Q: The target is a conjugative transfer protein from Legionella: MKGYTGVVFALLFSTGFVYSANAHWLTNLIATREGAAVGLRVKAADKKNGFFSAHGFILFYASTCPHCHQFAPVLKRWCERHHAQVLPLSFDNHALPDFPDFSSATTEWVNAAFQGLAIQYPALFILNFKTQTLYPVGFGAMTESELNARMASLMPKIIAHERGESRP

The starting nanobody, numbered sequentially along its chain, is: QVKLEESGGGLVQAGGSLRLSCAASGSISSLDGMGWFRQAPGKEREFVADISLGDGRTYYADSVKGRFTIYRDNYKNTVYLQMNSLKPEDTAVYYCNAERYETFQEYWGQGTQVTVSS

Structure prediction before any mutation:
């Protein structure tokens, strides 16, 4: 196990306006995936249950995809309301207007999320920062009410699964 | 593509037991999980229990842990919820839920009413 400390101190957590304008906090998530597990998220201090202190969204998209443009503002508003972070992963290395900072949808991310199945976008997953488990949320341009309903059913399942409930 | 049919709801006295059934039909061979949610009048729908169809692991909401048991019948594509030590606060419409992760599809049944009288 290596690299825990480096990511924490990269001043990326200073919100690094600088950074590169690129997604500095999203870069931390990518670094965590690449073998340095530093998963400290601050946003959820005193949040009830703290779900989004330990989880964030992964959005796979292409900038030429009309459904991606339709969905992005829905996801952005949802995340602002619930204090959730998003890592936008681009297949074509161009931004969406609602997510100007992005990272590439690398082979490692694609394999982890789609596991050899057909790639679809937009595709939305929840990532557990510590275990790196990806939970499928949905694909296509969900409306706000569809995203609300899906998250309401999915979040408690994730919480129960992560508590390691009884086996049959 | 997948249909879920619940049964087994009804009226029962506090302290009693009921068993709910959810039979899945259609394109069911690739389902990854099945479970139960419930919704009382004026409240949000809440998670009750889930079973992974691959490895049989079960998961429960804290409010039902120790009283409810979810299990499956390997031959009938049916999932059961055994509800023991029922309380008036368990009164709700119970919905079966199924998921196919590879296509990001979620399926719901029509619901079955459970009423627990004091």
């Amino acid at each position: 196990m290596k690299g825990y400390t480096g990511v924490v101190f990269a001043l990326l957590f200073s919100t690094g306006f600088v950074y590169s304008a690129n997604a500095h906090w999203l870069t931390n998530l990518i670094a965590t995936r690449e073998g340095a597990a530093v998963g400290l998220r601050v946003k959820a201090a005193d949040k009830k249950n703290g779900f989004f202190s330990a989880h964030g969204f992964i959005l796979f998209y292409a900038s030429t995809c009309p459904h991606c443009h339709q969905f992005a503002p829905v996801l952005k508003r949802w995340c602002e309301r619930h204090h959730a972070q998003v890592l936008p992963l681009s297949f074509d290395n161009h931004a969406l207007p609602d997510f100007p900072d992005f990272s590439s949808a690398t082979t490692e991310w694609v394999n982890a999320a789609f596991q050899g199945l057909a790639i679809q976008y937009p595709a939305l997953f929840i990532l557990n920062f510590k275990t790196q488990t990806l939970y499928p949320v949905g694909f296509g341009a969900m409306t706000e009410s569809e995203l609300n309903a899906r998250m309401a059913s999915l979040m408690p399942k994730i919480i129960a699964h992560e508590r390691g409930e009884s086996r049959p | 593509q997948v249909k879920l049919e619940e049964s087994g709801g009804g009226l029962v006295q506090a302290g009693g037991s009921l068993r709910l059934s959810c039979a899945a039909s259609g394109s069911i061979s690739s389902l990854d999980g099945m479970g139960w949610f419930r919704q009382a009048p004026g409240k949000e729908r809440e998670f009750v229990a889930d079973i992974s169809l691959g490895d049989g692991r079960t998961y429960y909401a804290d409010s039902v842990k120790g009283r409810f048991t979810i299990y499956r019948d390997n031959y009938k594509n049916t999932v059961y919820l055994q509800m023991n030590s029922l309380k008036p606060e368990d009164t709700a419409v119970y919905y079966c839920n199924a998921e196919r992760y590879e296509t990001f599809q979620e399926y719901w049944g029509q619901g079955t009413q459970v009423t627990v009288s004091s």

A: Every structure and effect here comes from a computer model's prediction of the interface, and nothing is measured in a lab.

Q: What happens on mutating the binder's glutamate 99 to threonine? In CDR3, it forms salt bridges with the target's Arg150 and Lys157.

A: The mutation is predicted to destabilize the complex severely, so the starting design remains the parent. No reliable binding arrangement emerges, probably because short, neutral threonine cannot replace a carboxylate that pairs with two positive side chains.

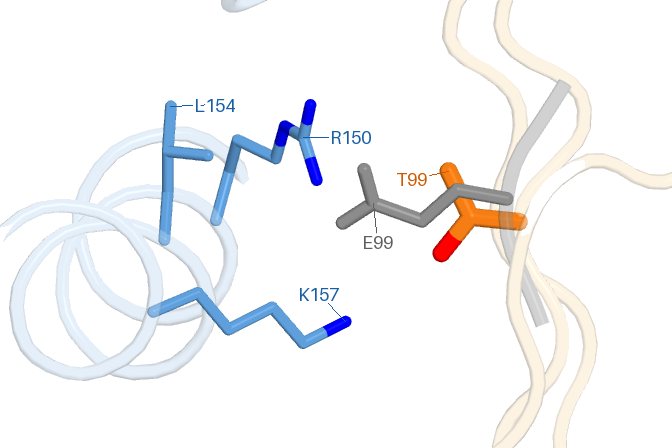
Glutamate 99 to threonine, with the old side chain gray, the new one orange, and target residues Arg150, Leu154 and Lys157 blue. Only one of the repeated predictions is pictured each time, with dashes for its possible hydrogen bonds; some don't hold up in repeat predictions, and the text doesn't count them.

Q: And glutamate 99 to glutamine, at those same salt bridges?

A: Predicted binding is again far weaker, and the model cannot place the binder with confidence. Glutamine keeps roughly the same size and can form hydrogen bonds, which suggests that the missing ingredient is the negative charge.

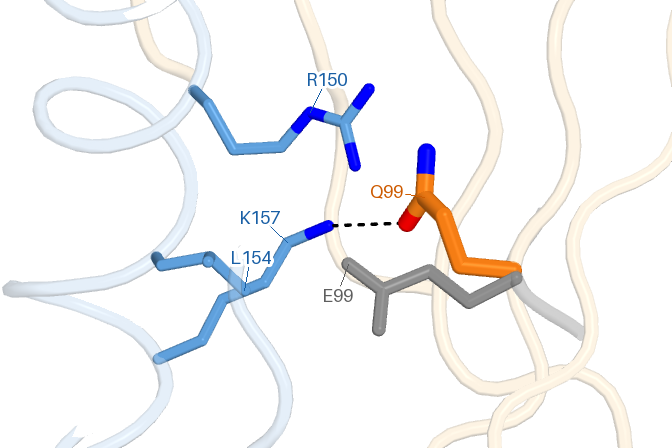
Glutamate 99 to glutamine, with the target's Arg150, Leu154 and Lys157.

Q: In CDR2, Asp50 hydrogen-bonds to the target's His161, while Thr58 grazes its Glu165, Ser166 and Arg167. What about aspartate 50 to alanine with threonine 58 to leucine?

A: Together they are predicted to diminish binding greatly, and neither is kept. The binder's placement becomes uncertain. Losing the hydrogen bond could be responsible, as could putting a greasy leucine beside polar residues, but this design cannot separate the two.

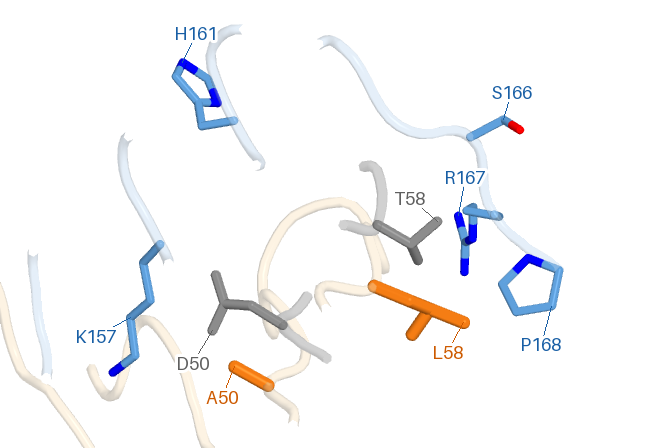
Aspartate 50 to alanine and threonine 58 to leucine, with the target's Lys157, His161, Ser166 and Arg167.

Q: Asp32 in CDR1 has no lasting contact with the target. What does aspartate 32 to lysine do?

A: It is predicted to boost binding, and this design becomes the parent. Lys32 only brushes the target's Pro136, while the binder shifts and its Phe104 stops resting against the target's Gly138. These contacts do not readily explain the gain.

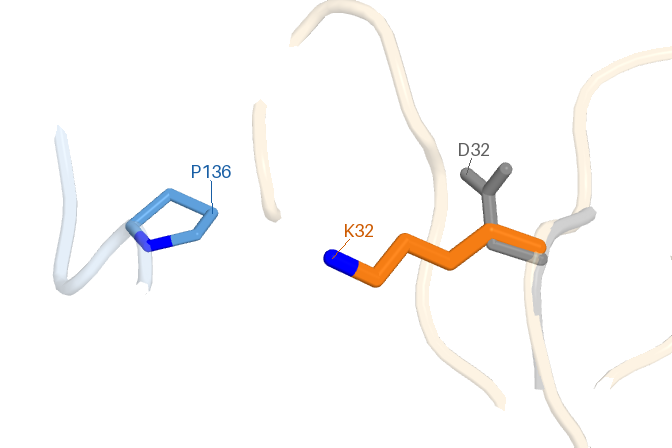
Aspartate 32 to lysine, with the target's Pro136.

Q: In CDR3, Asn97 hydrogen-bonds to the target's Lys157, and Phe104 lies against its Pro136 and Phe139. How does asparagine 97 to aspartate with phenylalanine 104 to asparagine fare?

A: Predicted binding is weaker, so the parent stays. Asp97 makes a salt bridge with Lys157, but Asn104 merely skims the target's Val137, Gly138, Phe139 and Arg150. Lost hydrophobic packing may outweigh the new charge pair, though neither mutation is seen alone.

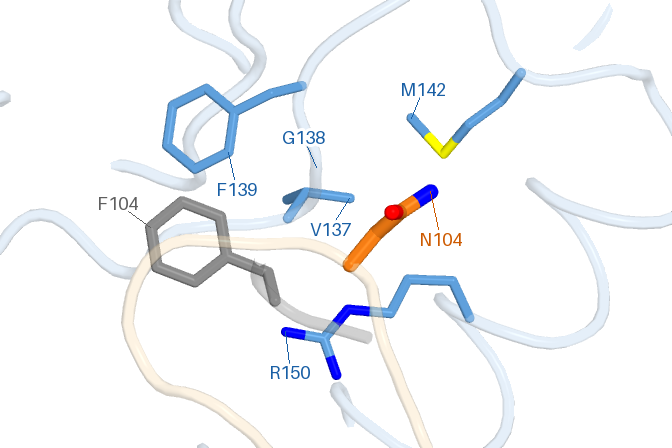
Phenylalanine 104 to asparagine, with the old binder overlaid on the new pose beside the target's Val137, Gly138, Phe139 and Arg150.

Q: Tyr101 in CDR3 lightly touches the target's Leu117. What about tyrosine 101 to histidine?

A: Predicted binding is about the same, and the mutation is not adopted. His101 has no persistent partner, suggesting that the tyrosine's contact matters little. Elsewhere, the target's Glu165 gains a salt bridge with the binder's Lys65 but also sits near the binder's like-charged Asp62.

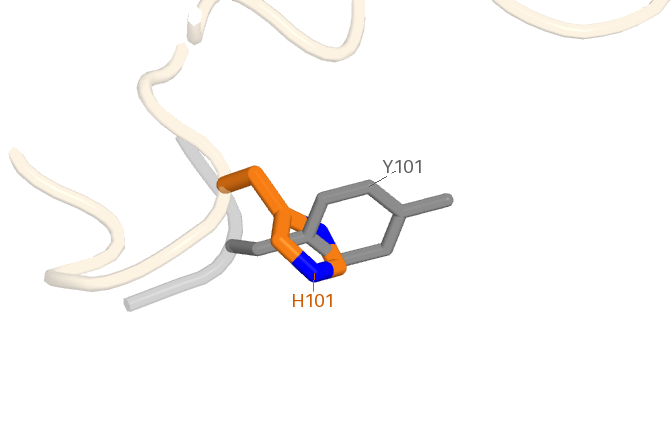
Tyrosine 101 to histidine, with no target residue near enough to draw.

Q: And glutamine 105 to lysine, at a CDR3 position with no regular target contact?

A: This is predicted to stabilize the complex, so Lys105 joins the parent. The binder shifts, yet the lysine finds no steady partner either, leaving the improvement without a direct explanation.

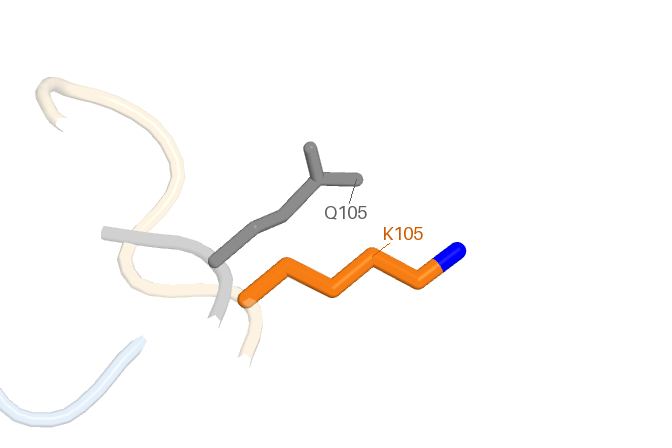
Glutamine 105 to lysine, with no target residue close enough to show.

Q: The binder's Glu99 still pairs with the target's Arg150 and Lys157. What follows from glutamate 99 to isoleucine?

A: Predicted binding is much weaker, and the parent keeps its glutamate. There is no trustworthy bound arrangement. Hydrophobic isoleucine, like threonine and glutamine, lacks the charge that these two basic residues appear to require.

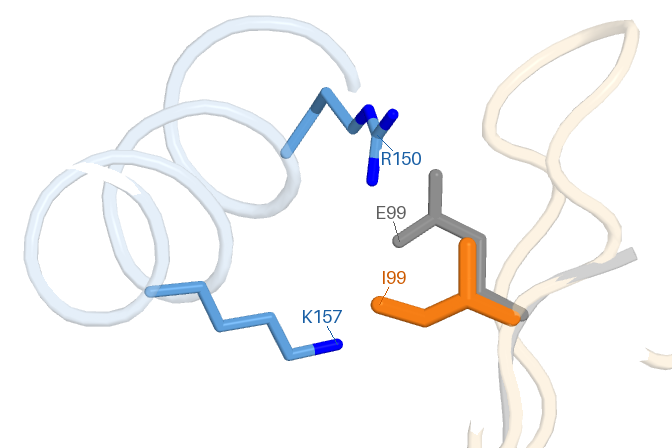
Glutamate 99 to isoleucine, overlaid on the parent's pose with the target's Arg150 and Lys157.

Q: Arg57 in CDR2 lies near the target's like-charged Arg167, and the binder's Tyr101 now has no stable contact. What about arginine 57 to lysine with tyrosine 101 to histidine?

A: The pair is predicted to boost binding, and both are carried forward. The binder moves so that its His101 and Phe104 rest against the target's Leu117, while Lys57 has no consistent contact. Reduced repulsion and added packing may contribute, but neither mutation can take the credit, and His101 alone makes little difference in an earlier parent.

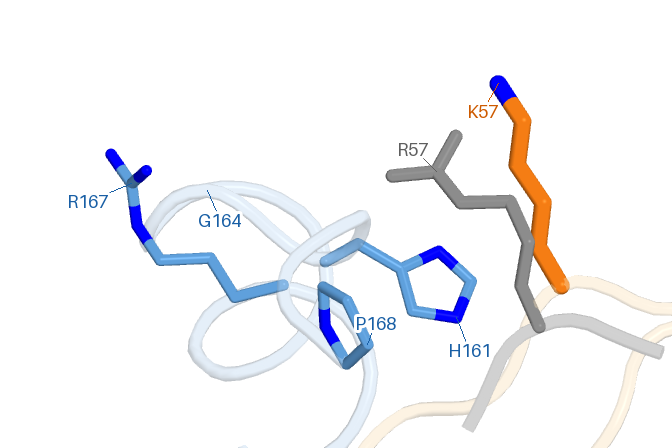
Arginine 57 to lysine, with the target's His161, Gly164, Arg167 and Pro168.

Q: With the binder's His101 against the target's Leu117, what does histidine 101 to leucine do?

A: It leaves predicted binding essentially unchanged, so His101 stays. Leu101 only grazes Leu117, and the binder's Phe104 loses its packing there. That suggests Leu117 is not a major anchor.

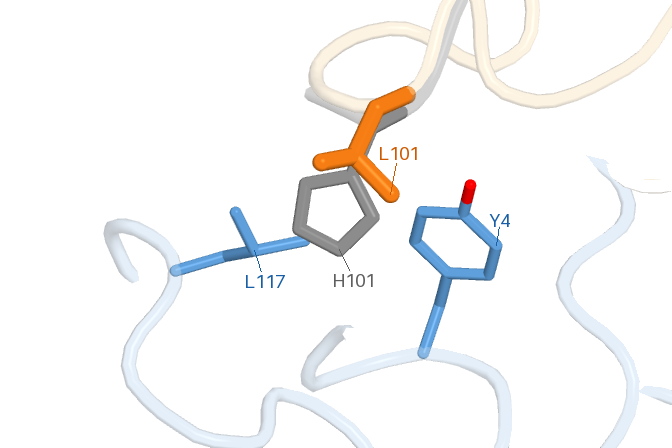
Histidine 101 to leucine, with the target's Tyr4 and Leu117.

Q: Arg100 in CDR3 makes no sustained contact with the target. How about arginine 100 to asparagine?

A: Predicted binding is stronger, making this design the parent. Asn100 does not engage the target either. An indirect effect on the loop, which holds Glu99 next door, is possible, but the contacts reveal no cause.

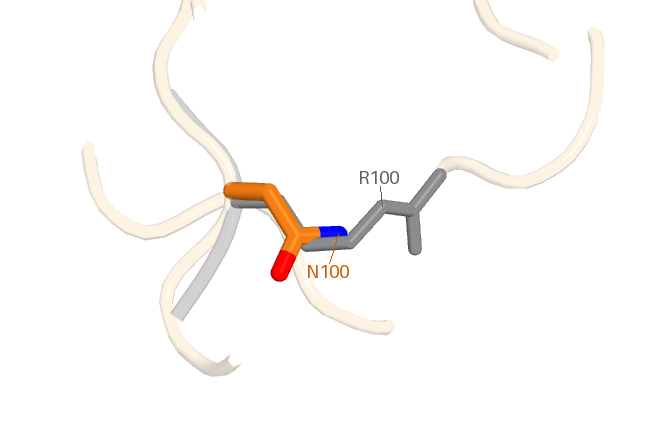
Arginine 100 to asparagine, with no target residue within drawing distance.

Q: Tyr59 in CDR2 presses against the target's Ala160 and His161 and hydrogen-bonds to that histidine. What comes of tyrosine 59 to phenylalanine?

A: There is no appreciable change in predicted binding, and Tyr59 is retained. Phe59 preserves the packing on both residues without the hydrogen bond, so the hydroxyl seems dispensable.

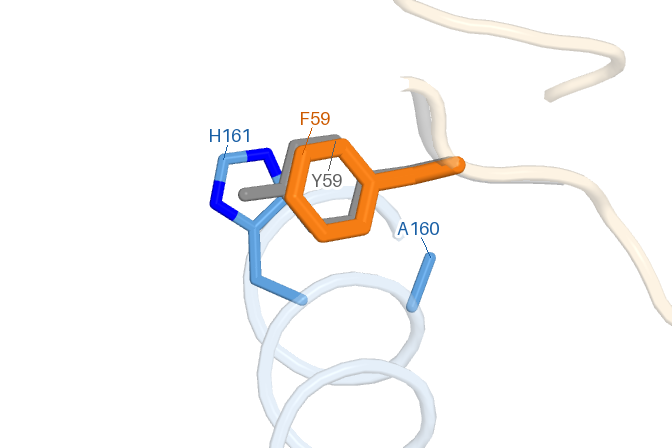
Tyrosine 59 to phenylalanine, with the target's Ala160 and His161.

Q: The binder's Asn97 hydrogen-bonds to the target's Lys157, and Phe104 now covers the target's Pro136, Gly138 and Phe139. What about asparagine 97 to arginine with phenylalanine 104 to valine?

A: This combination is predicted to destabilize the complex greatly and is dropped. The model finds no convincing placement. Arginine may repel Lys157, and valine may be too small for the hydrophobic patch, but their separate effects are unknown.

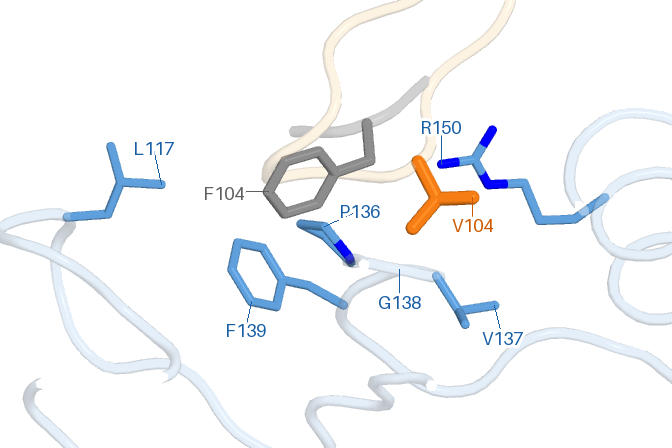
Phenylalanine 104 to valine, overlaid on the parent's pose with target residues including Pro136, Gly138 and Phe139.

Q: What does phenylalanine 104 to isoleucine do by itself on that patch?

A: Predicted binding holds roughly level, and the parent is unchanged. Ile104 lies against the target's Pro136, Val137, Gly138 and Phe139, so a bulky hydrophobic side chain seems sufficient without an aromatic ring. The binder's Glu99 also loses its salt bridge to the target's Lys157, suggesting that this particular bridge can be spared here.

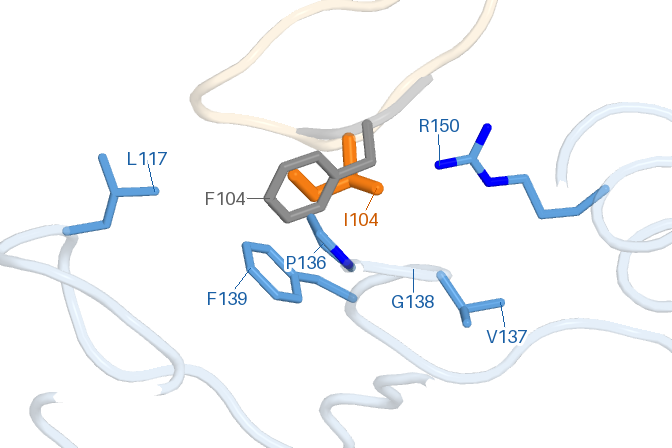
Phenylalanine 104 to isoleucine, with target residues including Pro136, Val137, Gly138 and Phe139.

Q: The binder's Lys57 has no steady partner on the target. What happens on reverting lysine 57 to arginine?

A: The predicted stability of the complex is much the same, so Lys57 remains. Arg57 makes only glancing contact with the target's Arg167. Either basic residue suits this parent, which weakens the idea that relieving repulsion explains the earlier gain.

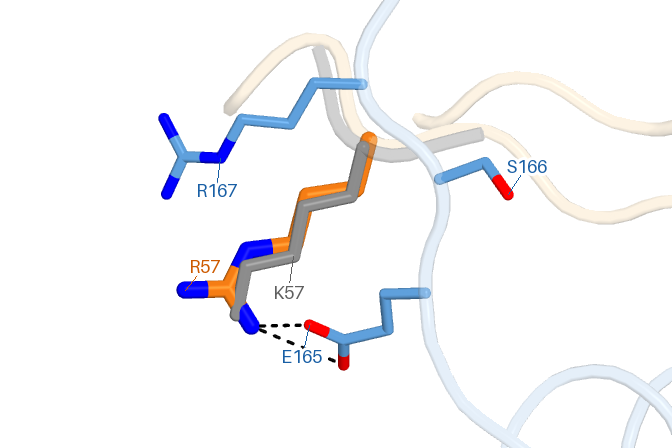
Lysine 57 to arginine, with the target's Glu165, Ser166 and Arg167.

Q: In this parent, His101 just brushes the target's Leu117. And histidine 101 to aspartate?

A: Predicted binding hardly moves, and the histidine is kept. Asp101 touches Leu117 just as lightly. The position probably tolerates such varied chemistry because it lies at the edge of the interface.

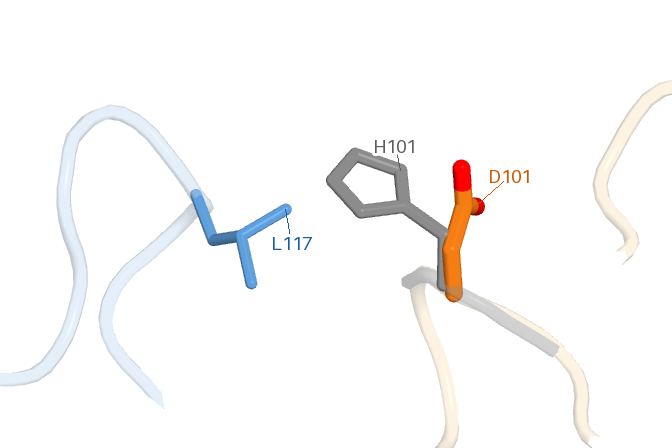
Histidine 101 to aspartate, with the target's Leu117.

Q: What about tyrosine 59 to glutamate, where the binder's tyrosine rests on the target's Ala160 and His161 and hydrogen-bonds to the latter?

A: It is predicted to diminish binding sharply, so Tyr59 stays. Glu59 still contacts both residues and hydrogen-bonds to the side chain and backbone of His161, so the contacts alone do not explain the loss. Since phenylalanine is tolerated, the site may prefer a neutral aromatic ring, with a carboxylate costly to remove from water.

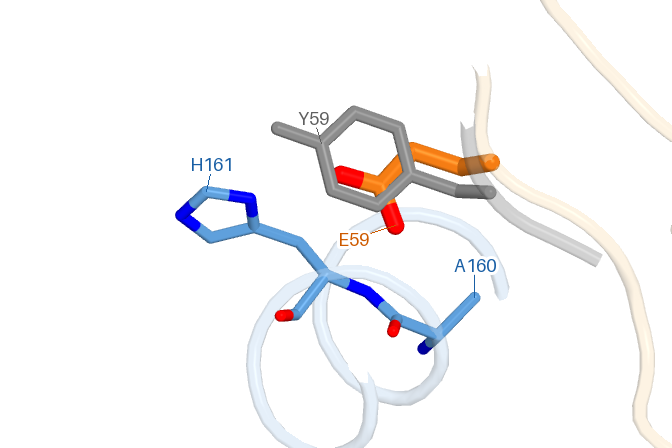
Tyrosine 59 to glutamate, with the target's Ala160 and His161.

Q: In CDR3, Glu102 skims the target's Leu117 and Phe139. Glu106 lies against the target's Arg150, forms a salt bridge with it and hydrogen-bonds to its Ser153. How does glutamate 102 to lysine with glutamate 106 to tyrosine fare?

A: Predicted binding is far weaker, and neither mutation is kept. No dependable pose emerges. Losing the interactions of Glu106 is a plausible cause, although the charge reversal at position 102 may also contribute.

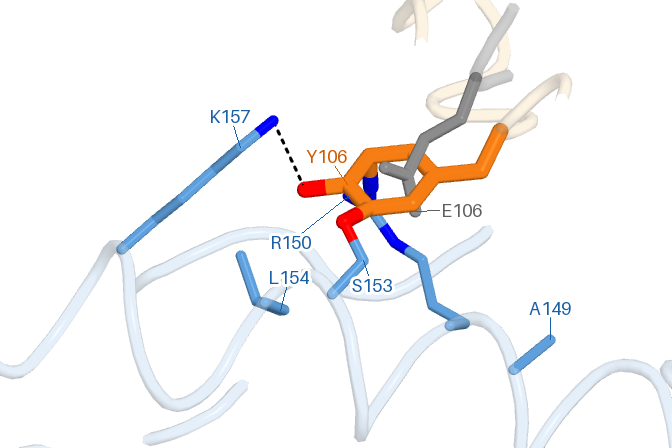
Glutamate 106 to tyrosine, with target residues including Arg150, Ser153 and Lys157.

Q: Which design comes out best overall?

A: The predictions favor this sequence: QVKLEESGGGLVQAGGSLRLSCAASGSISSLKGMGWFRQAPGKEREFVADISLGDGKTYYADSVKGRFTIYRDNYKNTVYLQMNSLKPEDTAVYYCNAENHETFKEYWGQGTQVTVSS

It carries aspartate 32 to lysine, arginine 57 to lysine, arginine 100 to asparagine, tyrosine 101 to histidine and glutamine 105 to lysine. Its predicted binding is far stronger than the starting design's, and its interface is modelled with confidence.

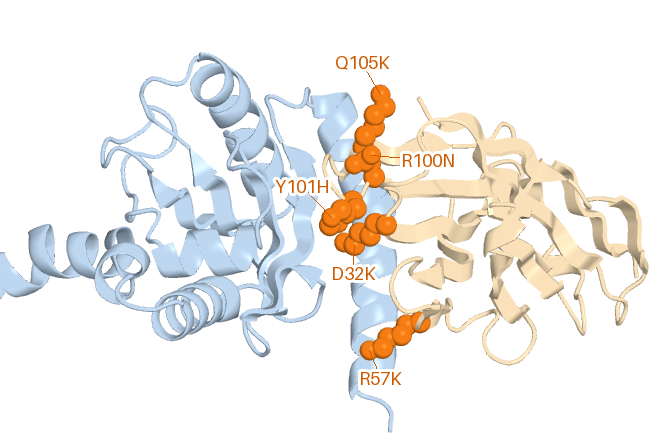
The whole final complex, with the target pale blue, the binder pale orange and the side chains that differ from the start as orange spheres.

Q: What does this target want from a binder?

A: The predictions favor acidic side chains facing the target's basic helix. The binder's Glu99 pairs with Arg150 and Lys157, and Glu106 engages Arg150 and Ser153, though only Glu99 is examined alone. The binder's Asn97 adds a hydrogen bond to Lys157, Asp50 lies against that lysine, and Asp62 pairs with the target's Arg163.

Around these charges, the predictions favor nonpolar packing: an aromatic ring at binder position 59 against the target's Ala160 and His161, and phenylalanine or isoleucine at 104 against the strand from Pro136 to Phe139. Framework residues Phe37, Phe47 and Trp108 also cover the helix, though no design varies them.

The predicted gains come from peripheral positions with little direct contact, and their causes remain uncertain. The changes to avoid are removing the charge at binder position 99 and putting glutamate at 59. Less certainly, because they come paired with other mutations, the predictions also disfavor losing the binder's Asp50 or Glu106, placing arginine at 97, and using a small or polar residue at 104.